# Fitting a minibinder to a phosphotransferase

The target, from Pectinatus phosphoenolpyruvate–glycerone phosphotransferase, is: MVGIVIVSHSLKAAEGIREIAAEMGKPGQPITAAGGSEDGRLGIDLDKVEAAIEAADKDDGVVLFVDLGSAIICADMIKNERKLNKKGIYVADAPVLEGAVIAAVEASLGSPVEKVLEVAAKVKNMPKL

The starting binder, 63 residues long, is: REEAIEYLLGFLEKYADKSDFLFQLGMRALYFYASDDDGNLVMTDENRQRFEEAEERRREYLQ

Structure prediction before any mutation:
């Protein structure tokens, strides 16, 4: 089952999004959250992000959903950390909440990571109304 | 695609009388999967009937 990681500069934001996305998934859908600096203020701690990825990784790939500020940091981490890149770990090109919700549905259906990424990317074309 | 629609209909049926927020979230996901490129809502007649029944339960819940 594809793992899902929510990353935000705010841990509270990431946990809230994880909670909502988890409701859309089947029981046992791996969804984790990472956010906040080492001291718990706004920021990104890459060790926390790596831990969240490892916790969500069930050997079927991992998709990261990121807010605006987290995308650059997470993309740089994946580029510079060859072990994560080689393990099928991707940053989705989608709004973080809506993308995570749809990814939770798709991953719970047993879709491979490539399909989860493809479907999640279509969310940015979804009408708001 | 139809597998996702049936999954989400089950989700809607589950929350129709329990949570307005989760029902609306499920509806957003359903429209994402069930809308064609022109924005038309496409599902089988059977699944459309399930959707309509779930919406009716939702309306009764909100009374």
């Amino acid at each position: 089952m594809v793992g899902i990681v929510i990353v935000s500069h705010s841990l509270k934001a990431a946990e809230g999004i994880r909670e909502i996305a988890a409701e859309m998934g089947k029981p046992g859908q791996p969804i984790t959250a990472a956010g906040g600096s080492e001291d718990g203020r706004l920021g990104i701690d890459l060790d926390k992000v790596e831990a969240a990825i490892e916790a969500a990784d069930k050997d079927d790939g991992v998709v990261l959903f990121v807010d605006l500020g987290s995308a650059i940091i997470c993309a740089d981490m994946i580029k510079n950390e060859r072990k994560l890149n080689k393990k099928g770990i991707y940053v989705a090109d989608a709004p973080v909440l809506e993308g995570a919700v749809i990814a939770a549905v798709e991953a719970s259906l047993g879709s491979p990571v490539e399909k989860v990424l493809e479907v999640a990317a279509k969310v940015k074309n979804m009408p708001k109304l | 695609r139809e597998e996702a629609i049936e999954y989400l209909l089950g989700f809607l049926e589950k929350y129709a009388d329990k949570s307005d927020f989760l029902f609306q979230l499920g509806m957003r996901a359903l429209y994402f999967y069930a809308s064609d490129d022109d924005g038309n809502l496409v599902m089988t007649d059977e699944n459309r009937q399930r959707f309509e029944e779930a919406e009716e339960r939702r309306r009764e819940y909100l009374q």

The target's site is mostly helical. One side runs from I20 through E23 and M24 to a loop at K26. The other offers greasy residues such as V101, I102, V105, L109 and V119, with the charged E106 and K122 among them. The binder meets this surface with its first two helices.

Every structure and outcome here is computed, and none is measured. Each trial changes the best design so far and is judged against it. Residues are the binder's unless marked as the target's.

## E3W/Y7Q/R28H/F32W

Does E3W/Y7Q/R28H/F32W help or hurt? It hurts predicted binding badly, leaving no reliable placement on the target.

Beforehand, E3 rests against target L109, Y7 hydrogen-bonds to the backbone of target M24 and K26, and R28 to that of target P127. F32 nestles among target I102, V119, K122, V123 and M126. With so much disturbed, no single change can be blamed.

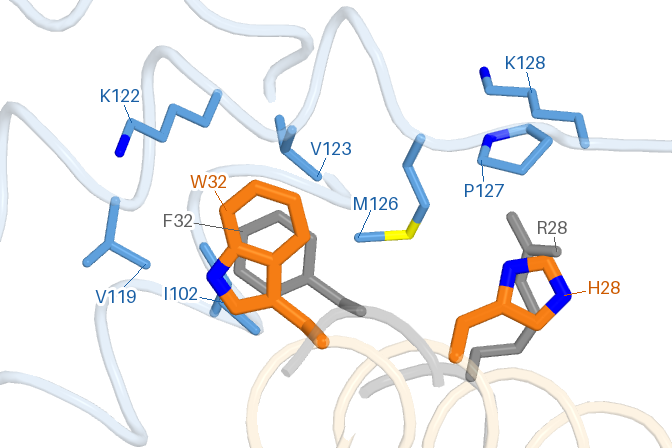
F32W and R28H near target I102, V119, M126 and P127, with old side chains gray, new ones orange and target residues blue. In every panel, a dashed line is a polar contact in that particular model; some don't hold up in repeat predictions, and the text doesn't count them.

## Y7R/L8F

Does Y7R/L8F enhance affinity? No, predicted affinity is greatly diminished, and the complex becomes uncertain.

In helix 1, Y7 combines its hydrogen bonds with packing against target K26, V105 and L109. Arginine can donate hydrogen bonds but lacks the ring. L8 only grazes target M24 and V105, though phenylalanine may still be too bulky there.

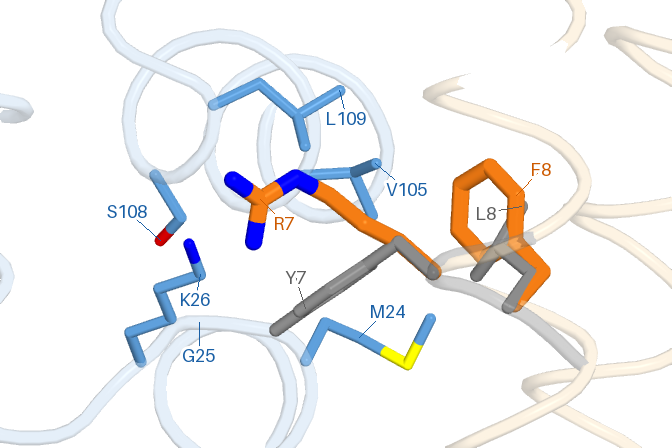
Y7R and L8F, overlaid on the earlier design's pose, near target M24, K26, V105 and L109.

## Y15K/S19N/S35A

Does Y15K/S19N/S35A improve binding, or is it a liability? It improves predicted binding, and the changes carry forward.

Y15 in helix 1 hydrogen-bonds to target E23; lysine turns this into a salt bridge. Pairing opposite charges plausibly explains the gain, although loop positions 19 and 35, which make no lasting target contact, could contribute.

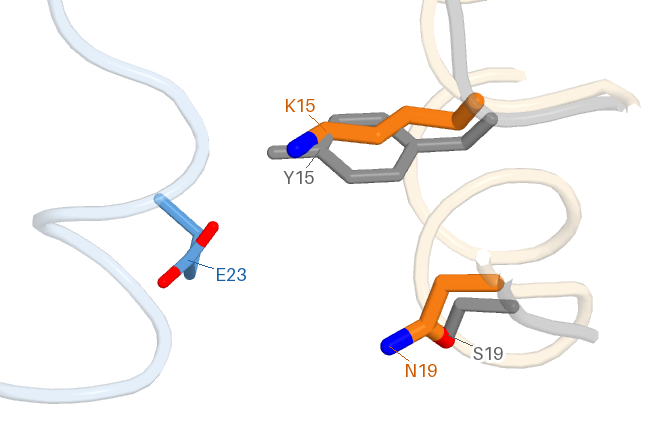
Y15K and S19N, shown with target E23.

## R28Y/A29G

Does R28Y/A29G reduce the binder's hold? Yes, the predicted hold drops sharply, with no dependable pose.

R28 in helix 2 now lies against target M126 and L129, while A29 brushes target M24 and I102. Tyrosine replaces a flexible, charged chain with a rigid ring, and glycine tends to destabilize helices. Either could be responsible.

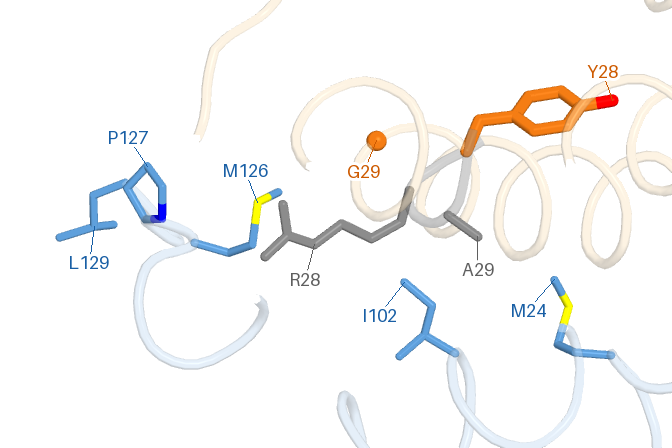
R28Y and A29G near target M24, I102, M126 and L129.

## R1S/Q24E

Would R1S/Q24E strengthen the grip? Yes, the modelled grip strengthens, and both changes stay.

Neither the chain's first residue nor position 24 in helix 2 steadily touches the target, before or after. Elsewhere, Y7 gains packing against target S108, and K15 now packs against target E23 and hydrogen-bonds to its backbone. The benefit seems indirect.

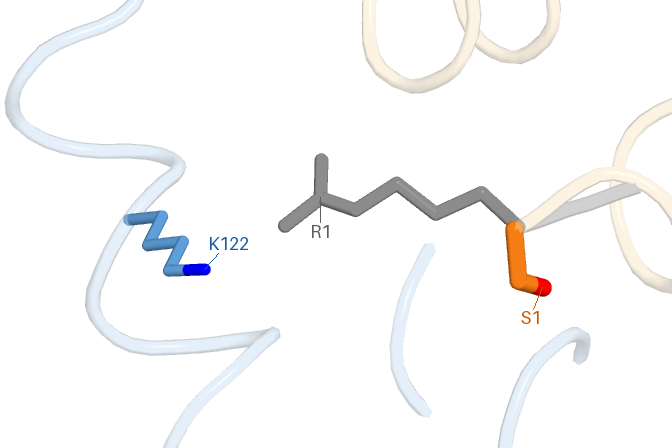
R1S, shown with target K122.

## A4S/L8R/F11W/Y33K

Does A4S/L8R/F11W/Y33K hold on more tightly? Seemingly not; the predicted grip loosens drastically, and no trustworthy pose emerges.

In the best design so far, A4 skims target L109, L8 meets target V105, and F11 covers target M24. Y33 spans target I102, V105 and V119 while hydrogen-bonding to target E106. Lysine might pair with that glutamate, but putting charges at 8 and 33 probably spoils the greasy contact around them.

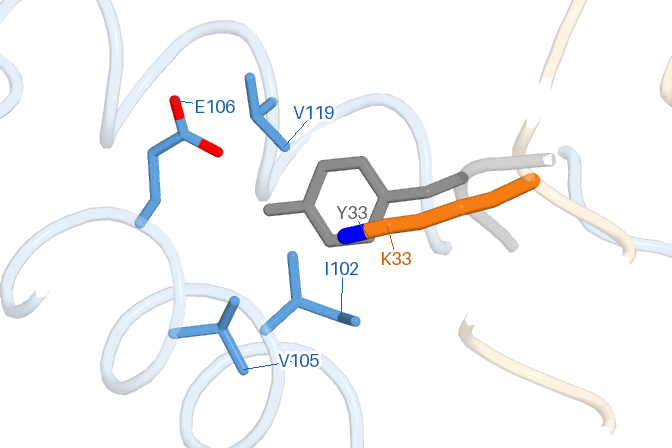
Y33K, overlaid on the earlier design's pose, near target I102, V105, E106 and V119.

## L22A/A29K

Does L22A/A29K help or hurt? It hurts greatly in the prediction, which finds no convincing complex.

Both positions lie in helix 2. Alanine shortens the side chain that L22 lays against target E23. Lysine brings length and charge to a spot beside hydrophobic target M24 and I102, where there may be little room.

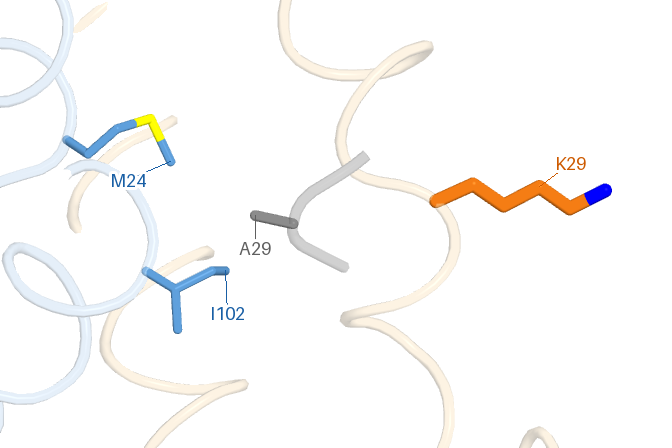
A29K, overlaid on the earlier design's pose, near target M24 and I102.

## Y7Q/F11L/F21L/F32Y

Does Y7Q/F11L/F21L/F32Y enhance affinity? No, computed affinity is much diminished.

Q7 keeps the hydrogen bond to target M24 and adds one to target S108, but loses the bond to target K26 and the packing on target V105 and L109. L11 still reaches target M24, whereas L21 gives up F21's contact with target I20. Y32 hydrogen-bonds to the backbone of target V119 instead of packing against it and V123. New hydrogen bonds apparently do not repay the lost hydrophobic contact.

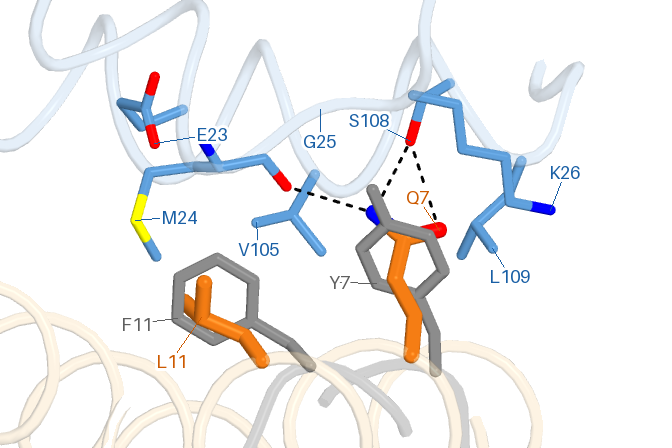
Y7Q and F11L near target M24, K26, V105, S108 and L109.

## E3T/F23Y/E55Q/Y61F

Is E3T/F23Y/E55Q/Y61F an improvement or a liability? It is a predicted improvement, and the changes are kept.

The shorter T3 only grazes target L109, where E3 packed against it. Position 23 in helix 2 and positions 55 and 61 in helix 3 form no steady target contacts. The contacts do not explain this gain.

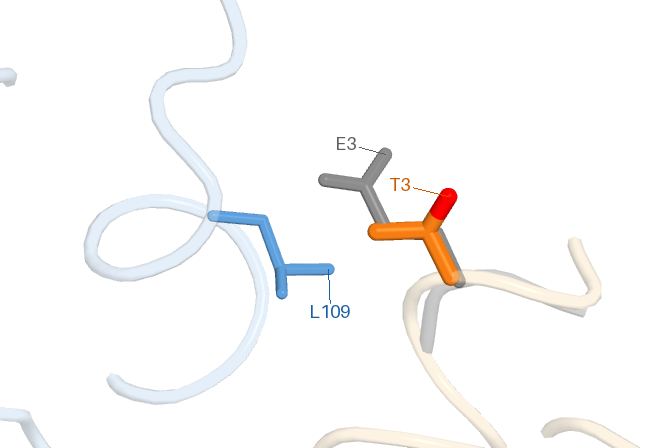
E3T beside target L109.

## M43L/E53A

Does M43L/E53A reduce the hold? Yes, the predicted hold is reduced.

Position 43, in a loop, and 53, in helix 3, stay clear of the target, yet the interface shifts. T3 settles against target L109 and Y7 bonds to the backbone of target G25. However, Y33 loses target I102, and K15 loses its packing and backbone bond with target E23. Distant changes may alter how the helices sit.

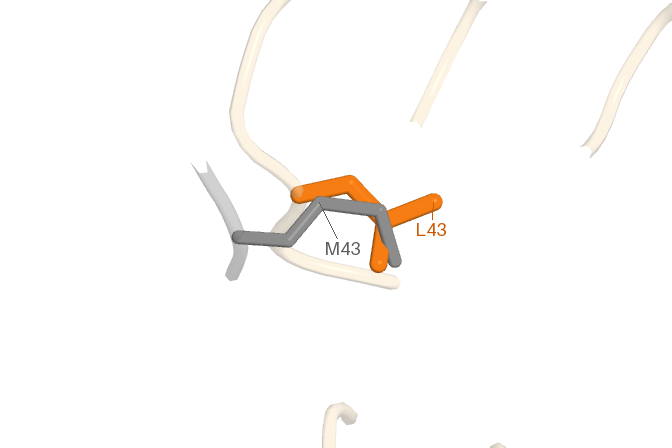
M43L, with no target residue close enough to draw.

## Y7W/L25G/Y33K

Would Y7W/L25G/Y33K strengthen the grip? No, the predicted grip weakens severely, and the binder has no reliable position.

Tryptophan keeps an aromatic ring at 7 but lacks the hydroxyl that probably bonds to the target backbone. Glycine removes L25's packing on target M24 and V101, and lysine again displaces the ring at 33. Each is a plausible cost.

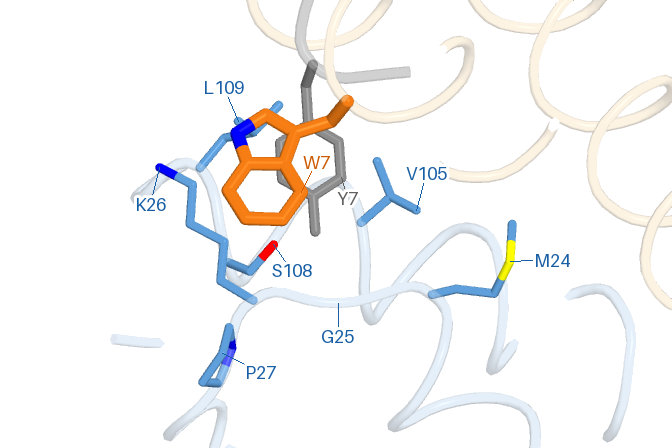
Y7W near target M24, K26, V105 and L109.

## A4L/R28E

Does A4L/R28E hold on more tightly? Seemingly not; the modelled grip is far looser and the pose uncertain.

A4 only skims target L109, and R28 now just brushes target M126 and L129. Such light contacts explain little. Leucine may crowd the interface, or arginine may matter in ways its contacts do not reveal.

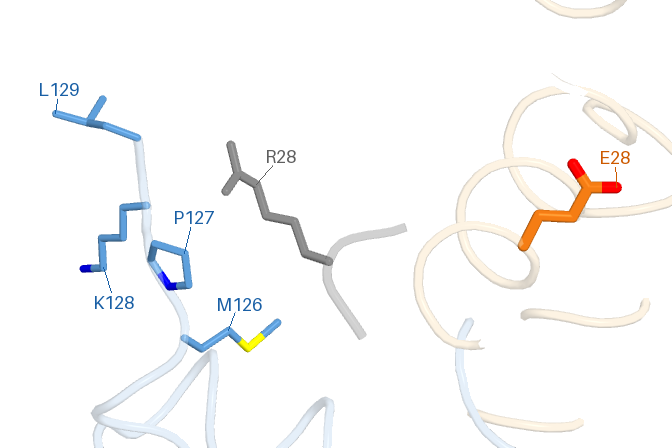
R28E, overlaid on the earlier design's pose, near target M126, P127, K128 and L129.

## L8F/F21L/F32W

Does L8F/F21L/F32W help or hurt? It hurts predicted binding heavily, with no credible complex.

All three side chains stay hydrophobic, but their shapes change. The residues meeting target V105 and the hollow around target I102 and V123 grow, while the one meeting target I20 shrinks. Greasiness alone is apparently insufficient without fit.

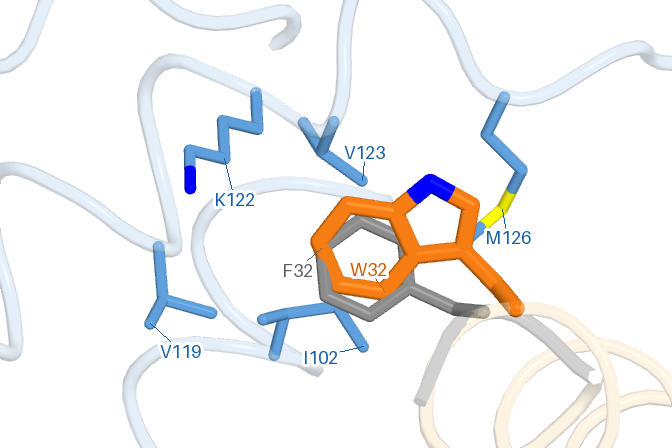
F32W among target I102, V119, K122, V123 and M126.

## R28Y/F32V/Y33N

Does R28Y/F32V/Y33N enhance affinity? No, predicted affinity falls a long way.

Y28 finds new packing on target E98 and I102. But V32 touches only target I102 and M126, abandoning target V119, K122 and V123. N33 merely grazes target E106 and V119, without tyrosine's packing or hydrogen bond. These smaller residues seem unable to fill the space the rings occupied.

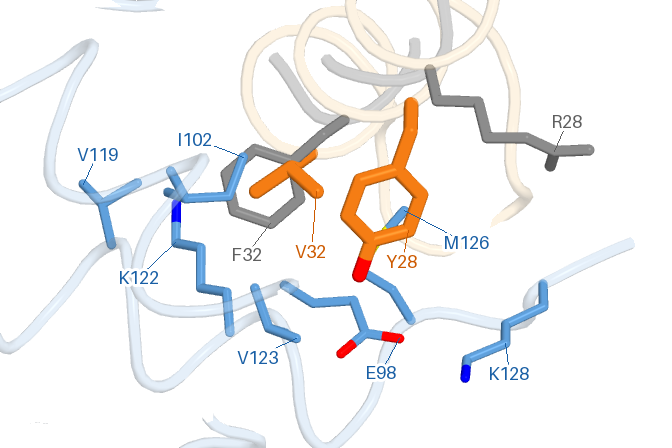
F32V and R28Y near target E98, I102, V119 and M126.

## L8F/F11R

Does L8F/F11R improve binding, or is it a liability? It is a large predicted liability, leaving the pose unresolved.

Arginine puts a charge where F11 covers target M24, and methionine generally prefers a nonpolar partner. L8F again adds bulk beside target V105. It has accompanied a steep decline each time, though never alone.

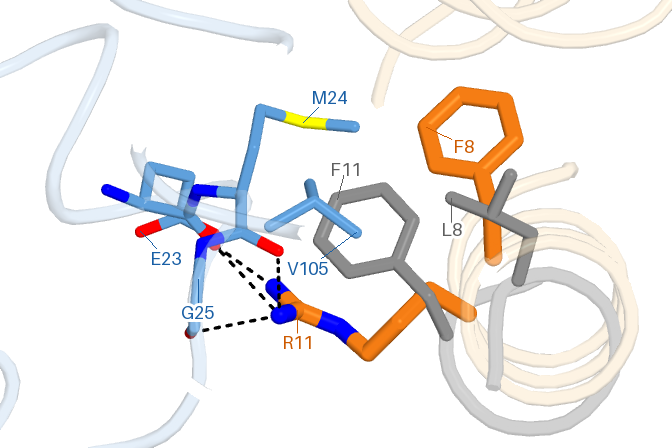
F11R and L8F near target E23, M24 and V105.

## A4S/L22V/Y33W

Does A4S/L22V/Y33W reduce the hold? Yes, the predicted hold is reduced.

S4 lightly touches target E106 and L109, and V22 still meets target E23. W33 preserves the packing on target I102, V105 and V119, but rests against target E106 without a hydrogen bond. K15 also loses its packing and backbone bond with target E23. Keeping a ring may explain why this decline is milder than those involving lysine or asparagine at 33.

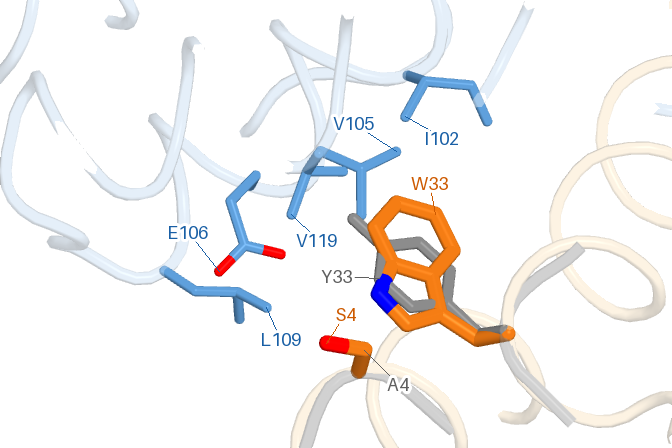
Y33W and A4S near target I102, V105, E106, L109 and V119.

## The resulting design

The best design overall combines Y15K/S19N/S35A, R1S/Q24E and E3T/F23Y/E55Q/Y61F. It is predicted to bind far better than the start, with a confidently modelled interface.

Its sequence is: SETAIEYLLGFLEKKADKNDFLYELGMRALYFYAADDDGNLVMTDENRQRFEEAQERRREFLQ

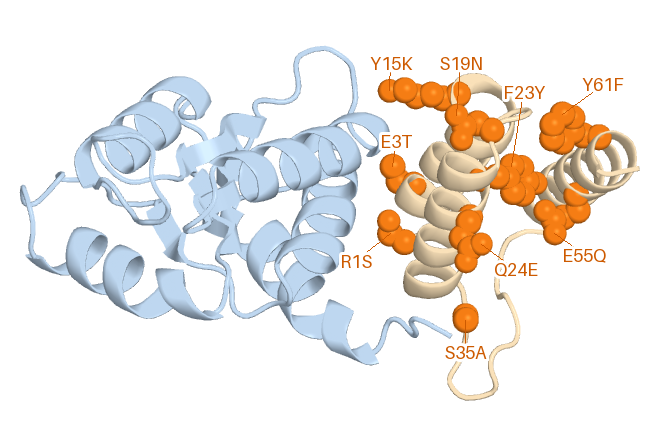
The final complex, with the target pale blue, the binder pale orange and side chains that differ from the start as orange spheres.

## What this target wants

The predictions favor tyrosines that both pack and hydrogen-bond: Y7 between the target's M24–K26 backbone and its V105 and L109, and Y33 across target I102, V105 and V119, reaching target E106. They favor phenylalanine at 32, among target I102, V119, K122 and V123, and a lysine at 15 to pair with target E23.

Around these, they favor well-fitted hydrophobic residues: L8 on target V105, F11 and L25 on target M24, F21 on target I20, and L22 along target E23.

They disfavor charges in the greasy contact, glycine in helix 2, extra bulk at 4, 8 or 29, and replacing R28 or resizing the interface rings. Since changes always come in groups, these preferences remain inferences. Positions away from the target are worth exploring, although they can move predicted binding in either direction.